Student: What are the two sequences?

Tutor: The target is a DUF4159 domain-containing protein from a Planctomycetaceae bacterium: MLKTHLLQGGVLFADACCGADDFDASFRRLAEQLFPTQKLERIPADHELFSTKTGYDLRQVHFRKPLDLQTDSTEVRVQIVEPVVEGIKVDERYVILYSPCDLSCAIEHGDKITCAGYTETDAIRLGLNIVWYSLLH

The starting design is a 65-residue minibinder: MEELFQESEDIEEILPEDFKELAKLMDDPSDFGTYKVFELDEGIYILYIRDKDGGHFLLFFKPRR

A model of the two together, with the target as the first chain:
């Protein structure tokens, strides 16, 4: 059973490619069904997940945002933001980690992706911190 | 991600219940397009699933510390 595996040391991480709304809604329903008495809550940017205690210092990350003007569909604007990762914590450990912002598509497609989400470099670093956190805890 | 892990495609049956449960909870099992299983060490696995509707899962199996 998935919930039992999470409680015994497993971690479920997911991200919504380009912030896909259907995936986001479905994942939040999944999280509620697994842990009905707990909620996905934003992990503070000063949490160890985003620190060199875990891996990279990710208190500030680069986020691409598609241009609102129709001058070139491949152009994006890069901004510095705080990371957005949500989690469900049980017994001092996150068992679910969720990024509503794109990680995986940026990692897979690199500079060819124009949807909103972290840049490839910070998506990779954030993914690695999540992997390291999940294996260490 | 793949650079950190040794891929193990032949251990699908070790994790079939969790895969089926994820598919069921996401409202449509046909939405899952591909999956891979990575074995990092004895008893430590990562299940990677690419959802057709624009998302990805990593499910970590390990003993609690």
């Amino acid at each position: 059973m998935l919930k039992t595996h999470l409680l015994q040391g497993g971690v479920l991480f997911a991200d919504a490619c380009c912030g896909a709304d259907d995936f986001d809604a479905s994942f939040r329903r999944l999280a509620e069904q697994l842990f009905p008495t707990q909620k996905l809550e934003r992990i503070p940017a000063d949490h160890e997940l985003f620190s060199t205690k875990t891996g990279y210092d990710l208190r500030q990350v680069h986020f691409r945002k598609p241009l609102d003007l129709q001058t070139d569909s491949t152009e994006v604007r890069v901004q510095i933001v705080e990371p957005v990762v949500e989690g469900i914590k049980v017994d001092e450990r996150y068992v679910i980690l969720y990024s509503p912002c794109d990680l995986s598509c940026a990692i897979e497609h690199g500079d060819k992706i124009t949807c909103a989400g972290y840049t490839e470099t910070d998506a990779i670093r954030l993914g690695l911190n999540i992997v390291w956190y999940s294996l260490l805890h | 991600m793949e650079e950190l892990f040794q891929e193990s495609e032949d251990i699908e049956e070790i994790l079939p219940e969790d895969f089926k449960e994820l598919a069921k909870l996401m409202d449509d099992p046909s939405d899952f397009g591909t999956y891979k299983v990575f074995e990092l060490d004895e008893g430590i696995y990562i299940l990677y699933i690419r959802d057709k509707d624009g998302g990805h899962f990593l499910l970590f199996f390990k003993p609690r510390r």

Student: What does the site look like?

Tutor: It includes a target strand from V11 to A16, with helices bearing L2, H5, F23, F27, L30, E108 and L135. The starting design has no reliable placement on it. All structures and outcomes here come from a prediction model, and real binding may differ.

Student: Trial 1 changes L to F at position 4 of the binder. How would you characterise the outcome?

Tutor: Predicted binding is about unchanged, so the starting design stays. This loop residue becomes aromatic, but neither version settles on the target.

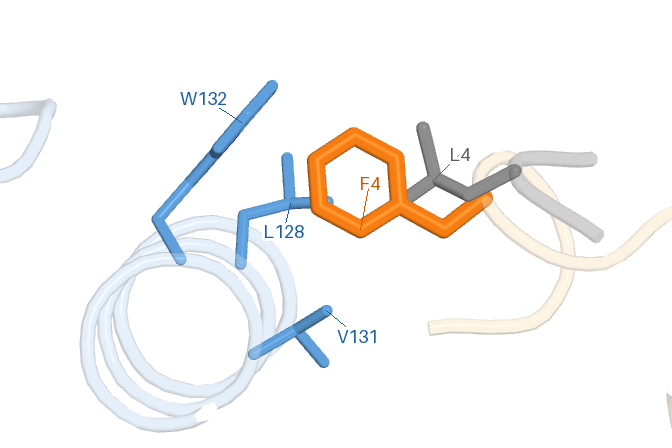
L to F at position 4 near target L128, V131 and W132, with the old side chain gray, the new one orange and target residues blue. In every panel, a dashed line is a polar contact in that particular model; some don't hold up in repeat predictions, and the text doesn't count them.

Student: How does trial 2 fare, with L to E at position 22 and K to Y at position 62?

Tutor: It fares worse in the model and is dropped. The first helix gains a charge and a loop loses one, but there are no dependable contacts to explain the decline.

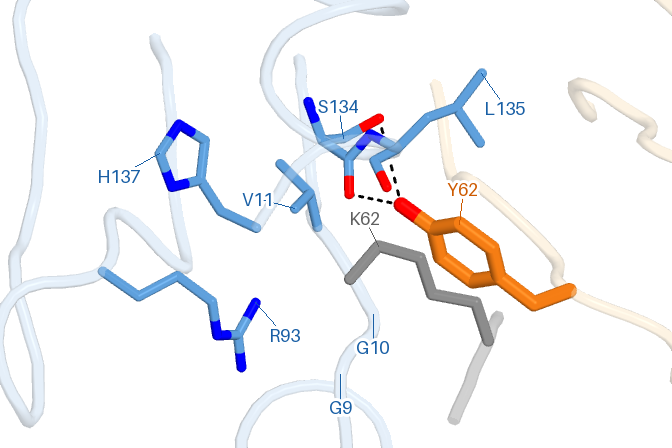
K to Y at position 62, with target G9, V11, R93, S134, L135 and H137.

Student: Is binding preserved, improved or reduced in trial 3, with G to R at position 55 and F to R at position 57?

Tutor: Reduced, by prediction, so both are discarded. Two long, positive side chains enter the binder's third strand. The placement remains uncertain, so the cause does too.

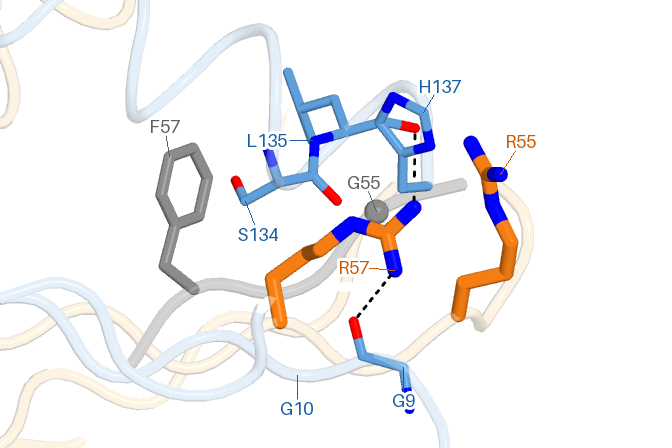
G to R at position 55 and F to R at position 57, with the old binder laid onto the new pose near target G9, G10, S134, L135 and H137.

Student: True or false: trial 4, D to N at position 51 and L to W at position 59, makes a weaker binder.

Tutor: True, it is expected to be weaker and is not kept. The second strand loses a charge and the third gains bulk, again without a trustworthy interface to interpret.

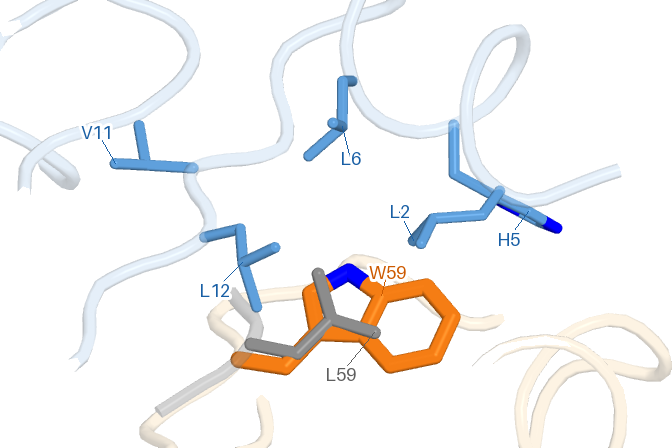
L to W at position 59, with target L2, H5, L6, V11 and L12.

Student: Does trial 5, E to N at position 21 and F to Y at position 57, bring stronger binding?

Tutor: No, predicted binding roughly matches the starting design, which stays. Neutralising a helix residue and adding a hydroxyl to the strand's ring leave the binder without a settled position.

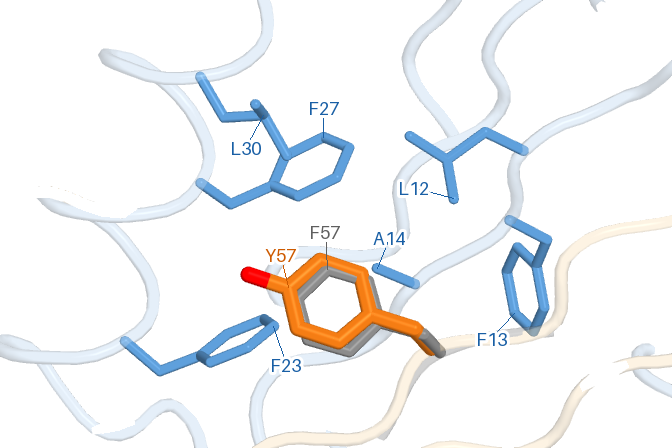
F to Y at position 57, with target L12, F13, A14, F23, F27 and L30.

Student: What is the outcome of trial 6, F to H at position 5 and E to I at position 17?

Tutor: Computed binding is essentially unchanged, and neither is adopted. The loop becomes more polar and the helix more hydrophobic, with no clear docking before or after.

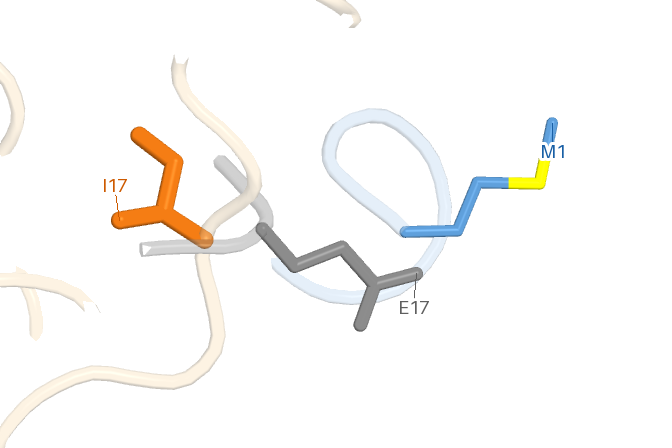
E to I at position 17, with target M1.

Student: How does trial 7 compare, with G to R at position 43 and H to T at position 56?

Tutor: It fares better in the prediction and becomes the best design so far. The binder now has a credible placement. Its T56, in the third strand, pairs backbones with target D15, and both hydrogen-bonds to and packs against target S104. Its loop residue R43 makes no consistent contact. Threonine suits strands and offers a short hydroxyl group, so it plausibly helps, though the paired mutations prevent assigning credit.

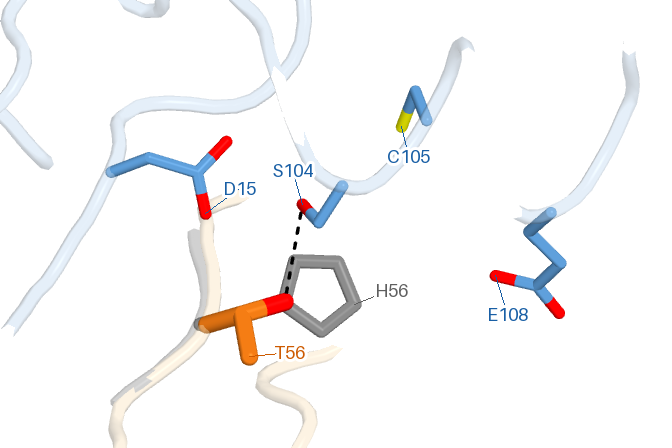
H to T at position 56, with target D15, S104, C105 and E108.

Student: Does trial 8, G to N at position 55, preserve, improve or reduce binding?

Tutor: Predicted binding improves, and this is now the best design so far. The glycine only grazed target D15, A16, C17 and F23. Asparagine hydrogen-bonds to the C17 backbone and rests against F23, probably securing this end of the strand.

Elsewhere, binder M1 gains packing with target F13 and G127, and binder E3 with target I107. Binder L4 leaves target V131, while binder R50 and G54 lose hydrogen bonds to target S104 and C17, respectively.

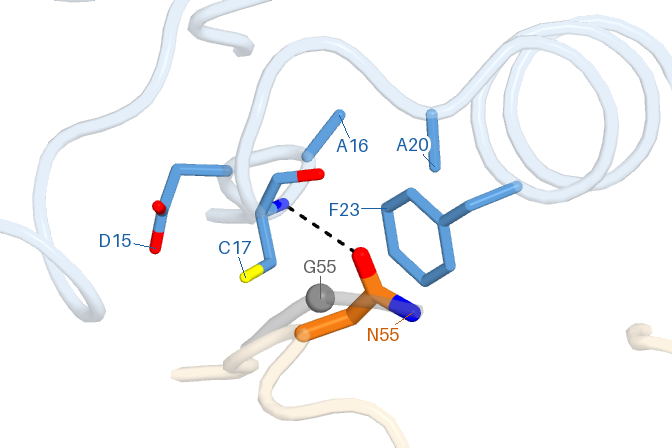
G to N at position 55, with target D15, A16, C17, A20 and F23.

Student: True or false: trial 9, E to D at position 17 and N to D at position 55, weakens binding.

Tutor: True, the modelled binding is far weaker, so both are dropped. The binder loses its defined placement. Its E17 had no lasting contact, whereas its N55 engaged target C17 and F23. Aspartate cannot donate a side-chain hydrogen bond and would add negative charge near target D15. That makes position 55 the likelier cause, although it is not tested alone.

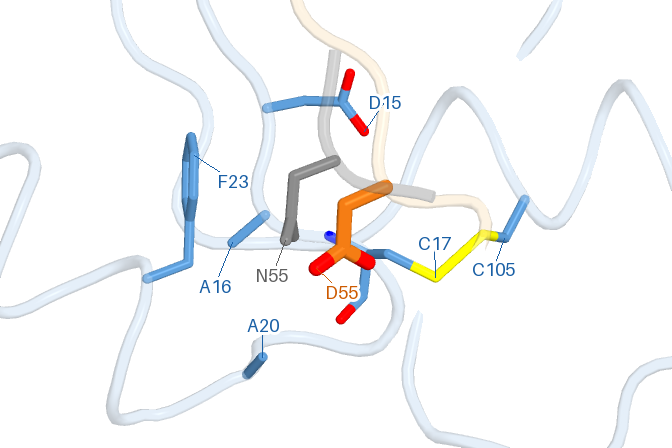
N to D at position 55, laid onto the earlier design's pose, with target D15, A16, C17, F23 and C105.

Student: Is binding stronger in trial 10, with T to K at position 56 and P to T at position 63?

Tutor: No, it is predicted to weaken sharply, and the pair is rejected. Binder T56 engaged target D15 and S104, while the loop's P63 only brushed target Q8 and G9. Now the docking is uncertain. Lysine may be too long for threonine's place, or losing proline may loosen the loop.

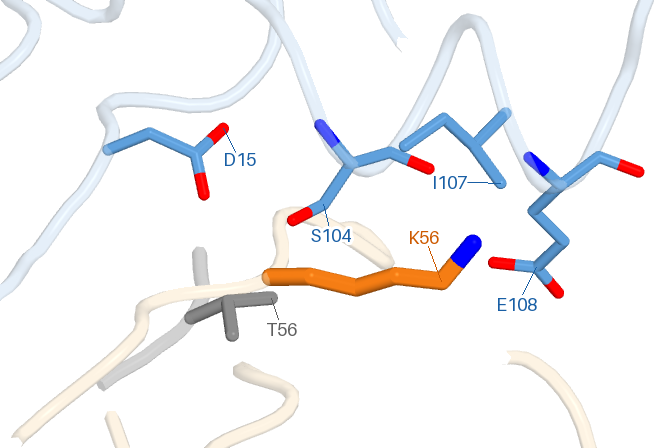
T to K at position 56, laid onto the earlier design's pose, with target D15, S104, I107 and E108.

Student: Characterise trial 11, R to H at position 50.

Tutor: Predicted binding is severely impaired, so arginine stays. From the binder's second strand, it forms a salt bridge with target E108. With histidine, no reliable complex emerges. Being shorter and mostly neutral, histidine probably cannot replace that bridge.

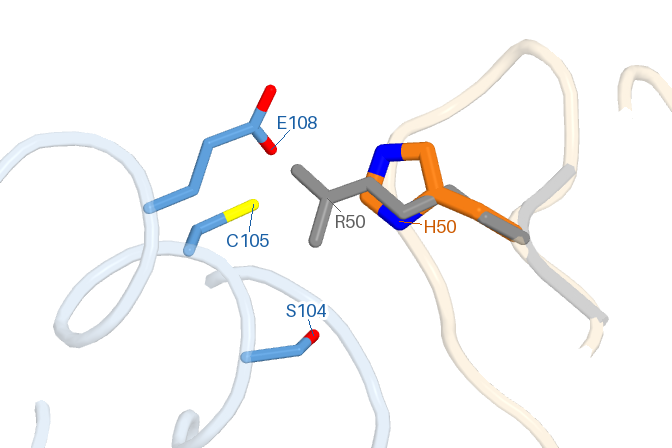
R to H at position 50, with target S104, C105 and E108.

Student: How does trial 12 fare, with I to V at position 46 and R to E at position 50?

Tutor: Worse in the model, and it is set aside. Binder I46, also in the second strand, only skimmed target L135, and valine makes no regular contact. Binder E50 replaces the salt bridge with a like charge near target E108. Binder I44 takes up packing on target L135 as F60 loses it, and binder K62 loses its bond to target G9 and its closeness to the like-charged R93.

Both replacements at position 50 suggest a need for positive charge, but the contacts do not explain why this variant suffers less than the histidine one.

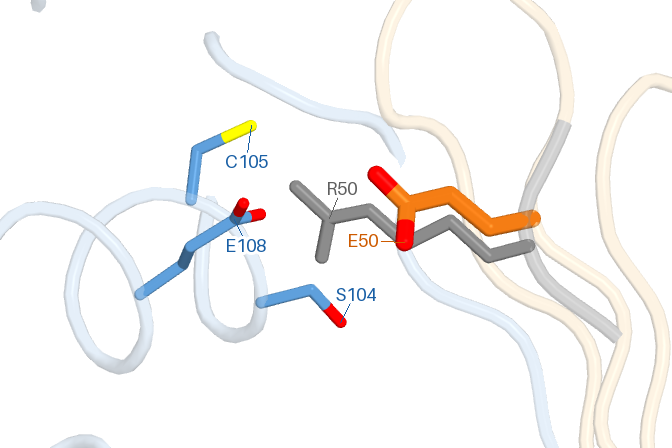
R to E at position 50, with target S104, C105 and E108.

Student: Is binding preserved, improved or reduced by trial 13, L to I at position 22 and F to V at position 61?

Tutor: Greatly improved, according to the prediction, making this the best design so far. In the binder's helix, L22 lay against target L12, whereas I22 meets target L2. In the third strand, V61 packs against target H5 just as phenylalanine did.

Binder L25, R64 and R65 gain packing with target Q33, R93 and L136, respectively, while binder D18 and R64 stop packing on target H5 and G9. The reshaped hydrophobic side chains may let helix and tail settle better, but their separate effects are unknown.

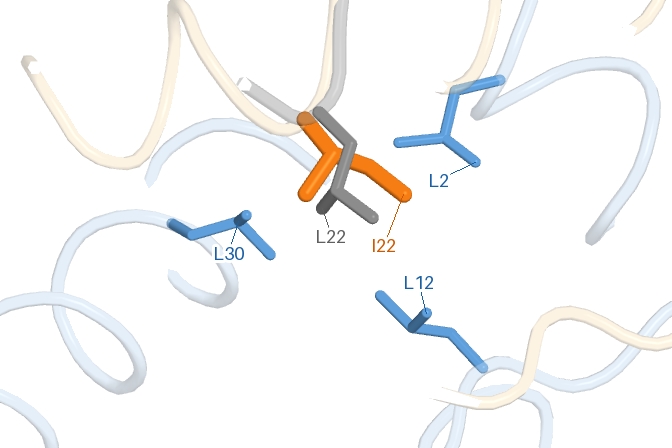
L to I at position 22, with target L2, L12 and L30.

Student: True or false: trial 14, L to R at position 58, gives a weaker binder.

Tutor: True, far weaker by prediction, so leucine stays. Binder L58 pairs backbones with target F13 and packs against it. With arginine, the binder has no dependable placement, probably because a charge is poorly tolerated in this hydrophobic stretch of paired strands.

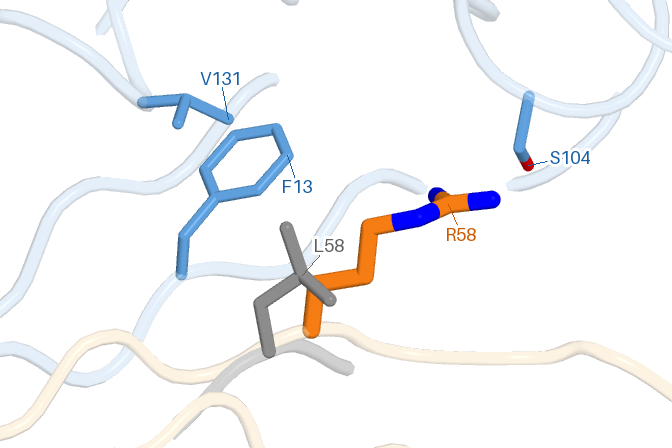
L to R at position 58, laid onto the earlier design's pose, with target F13, S104 and V131.

Student: Does trial 15, L to Y at position 25, strengthen binding?

Tutor: No, expected binding falls steeply, and the mutation is discarded. The helix's L25 sits against target L30, Q33 and L34. Tyrosine keeps the first two but loses L34, and neighbouring binder M26 loses target F27 and L30. The larger ring seems to hold the helix away from this patch.

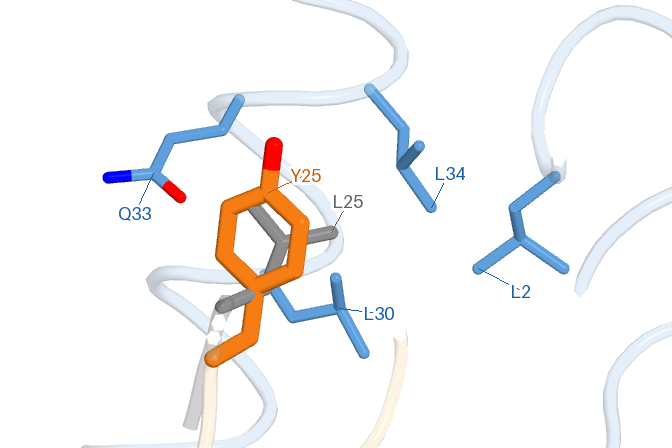
L to Y at position 25, with target L2, L30, Q33 and L34.

Student: What is the outcome of trial 16, E to L at position 21?

Tutor: Computed binding is heavily impaired, so glutamate stays. Binder E21 packs on target L2 and hydrogen-bonds to its backbone, and leucine keeps only the packing. Binder L25, V61 and R65 also lose contacts with target L34, H5 and H137, respectively. The hydrogen bond probably helps position the helix. Asparagine here made little difference in trial 5, but that was alongside another mutation in a design with no settled interface.

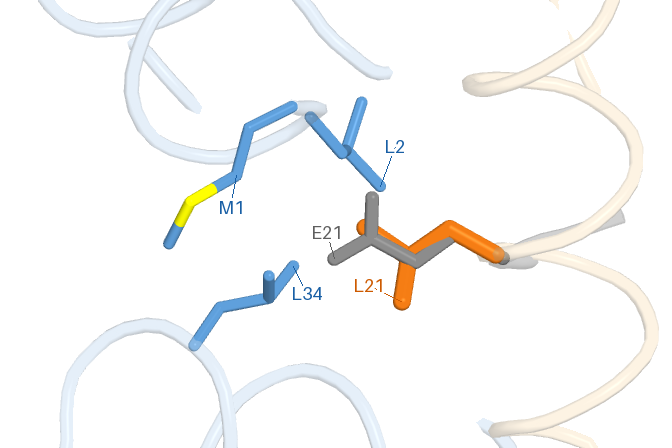
E to L at position 21, with target M1, L2 and L34.

Student: How does trial 17 fare, with L to Y at position 25 and R to H at position 64?

Tutor: Far worse in the prediction, and it is not kept. Binder Y25 again misses target L34, and binder M26 again loses target F27 and L30. In the tail, R64 hydrogen-bonded to the backbones of target Q8 and D91 and packed on R93 despite their like charges, whereas H64 holds no stable contact. Binder K62 also moves away from target R93. Tyrosine alone already causes a large predicted loss, so histidine's share is unclear.

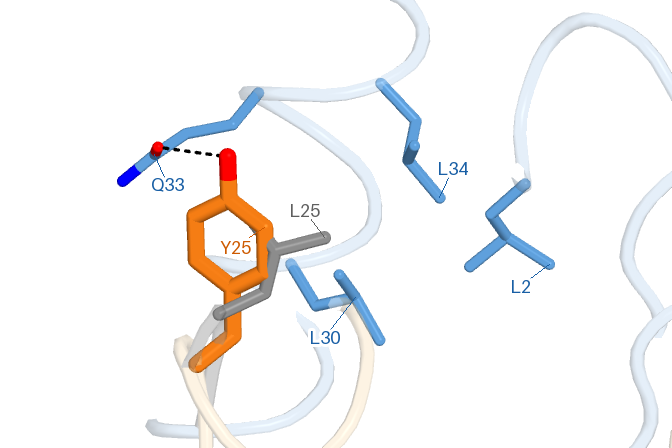
L to Y at position 25, with target L2, L30, Q33 and L34.

Student: Which design is best overall?

Tutor: The one from trial 13: MEELFQESEDIEEILPEDFKEIAKLMDDPSDFGTYKVFELDERIYILYIRDKDGNTFLLFVKPRR

It carries L to I at position 22, G to R at position 43, G to N at position 55, H to T at position 56 and F to V at position 61. Its predicted binding is far better than the start's, with a confidently modelled interface.

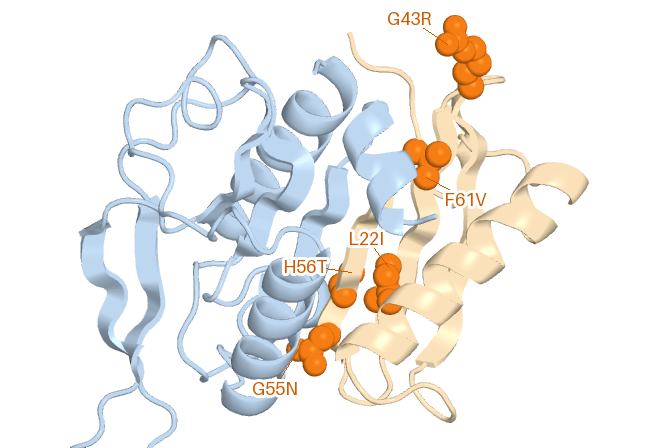
The final complex, with the target pale blue, the binder pale orange and side chains that differ from the start as orange spheres.

Student: What does this target want from a binder?

Tutor: The predictions favor a strand that pairs with the target's own, through binder L58 to target F13 and binder F60 to target V11. Its side chains from positions 57 to 61 are hydrophobic, covering target L12, F13, F23, F27, V131 and L135. Small, neutral polar residues suit positions 55 and 56, although T56's early contacts are not evident in the final model.

Alongside, they favor a helix with I22, L25 and M26 against the target's hydrophobic surface from L2 to L34, and with D18 and E21 bonding to the target's L2 backbone. Binder R50 and D27 supply salt bridges to target E108 and R29, and the tail's K62, R64 and R65 add hydrogen bonds to the target's backbone.

They disfavor arginine at position 58, tyrosine at 25, leucine at 21 and loss of the positive charge at 50. Charges at 55 or 56 also look risky, though that evidence comes only from paired mutations.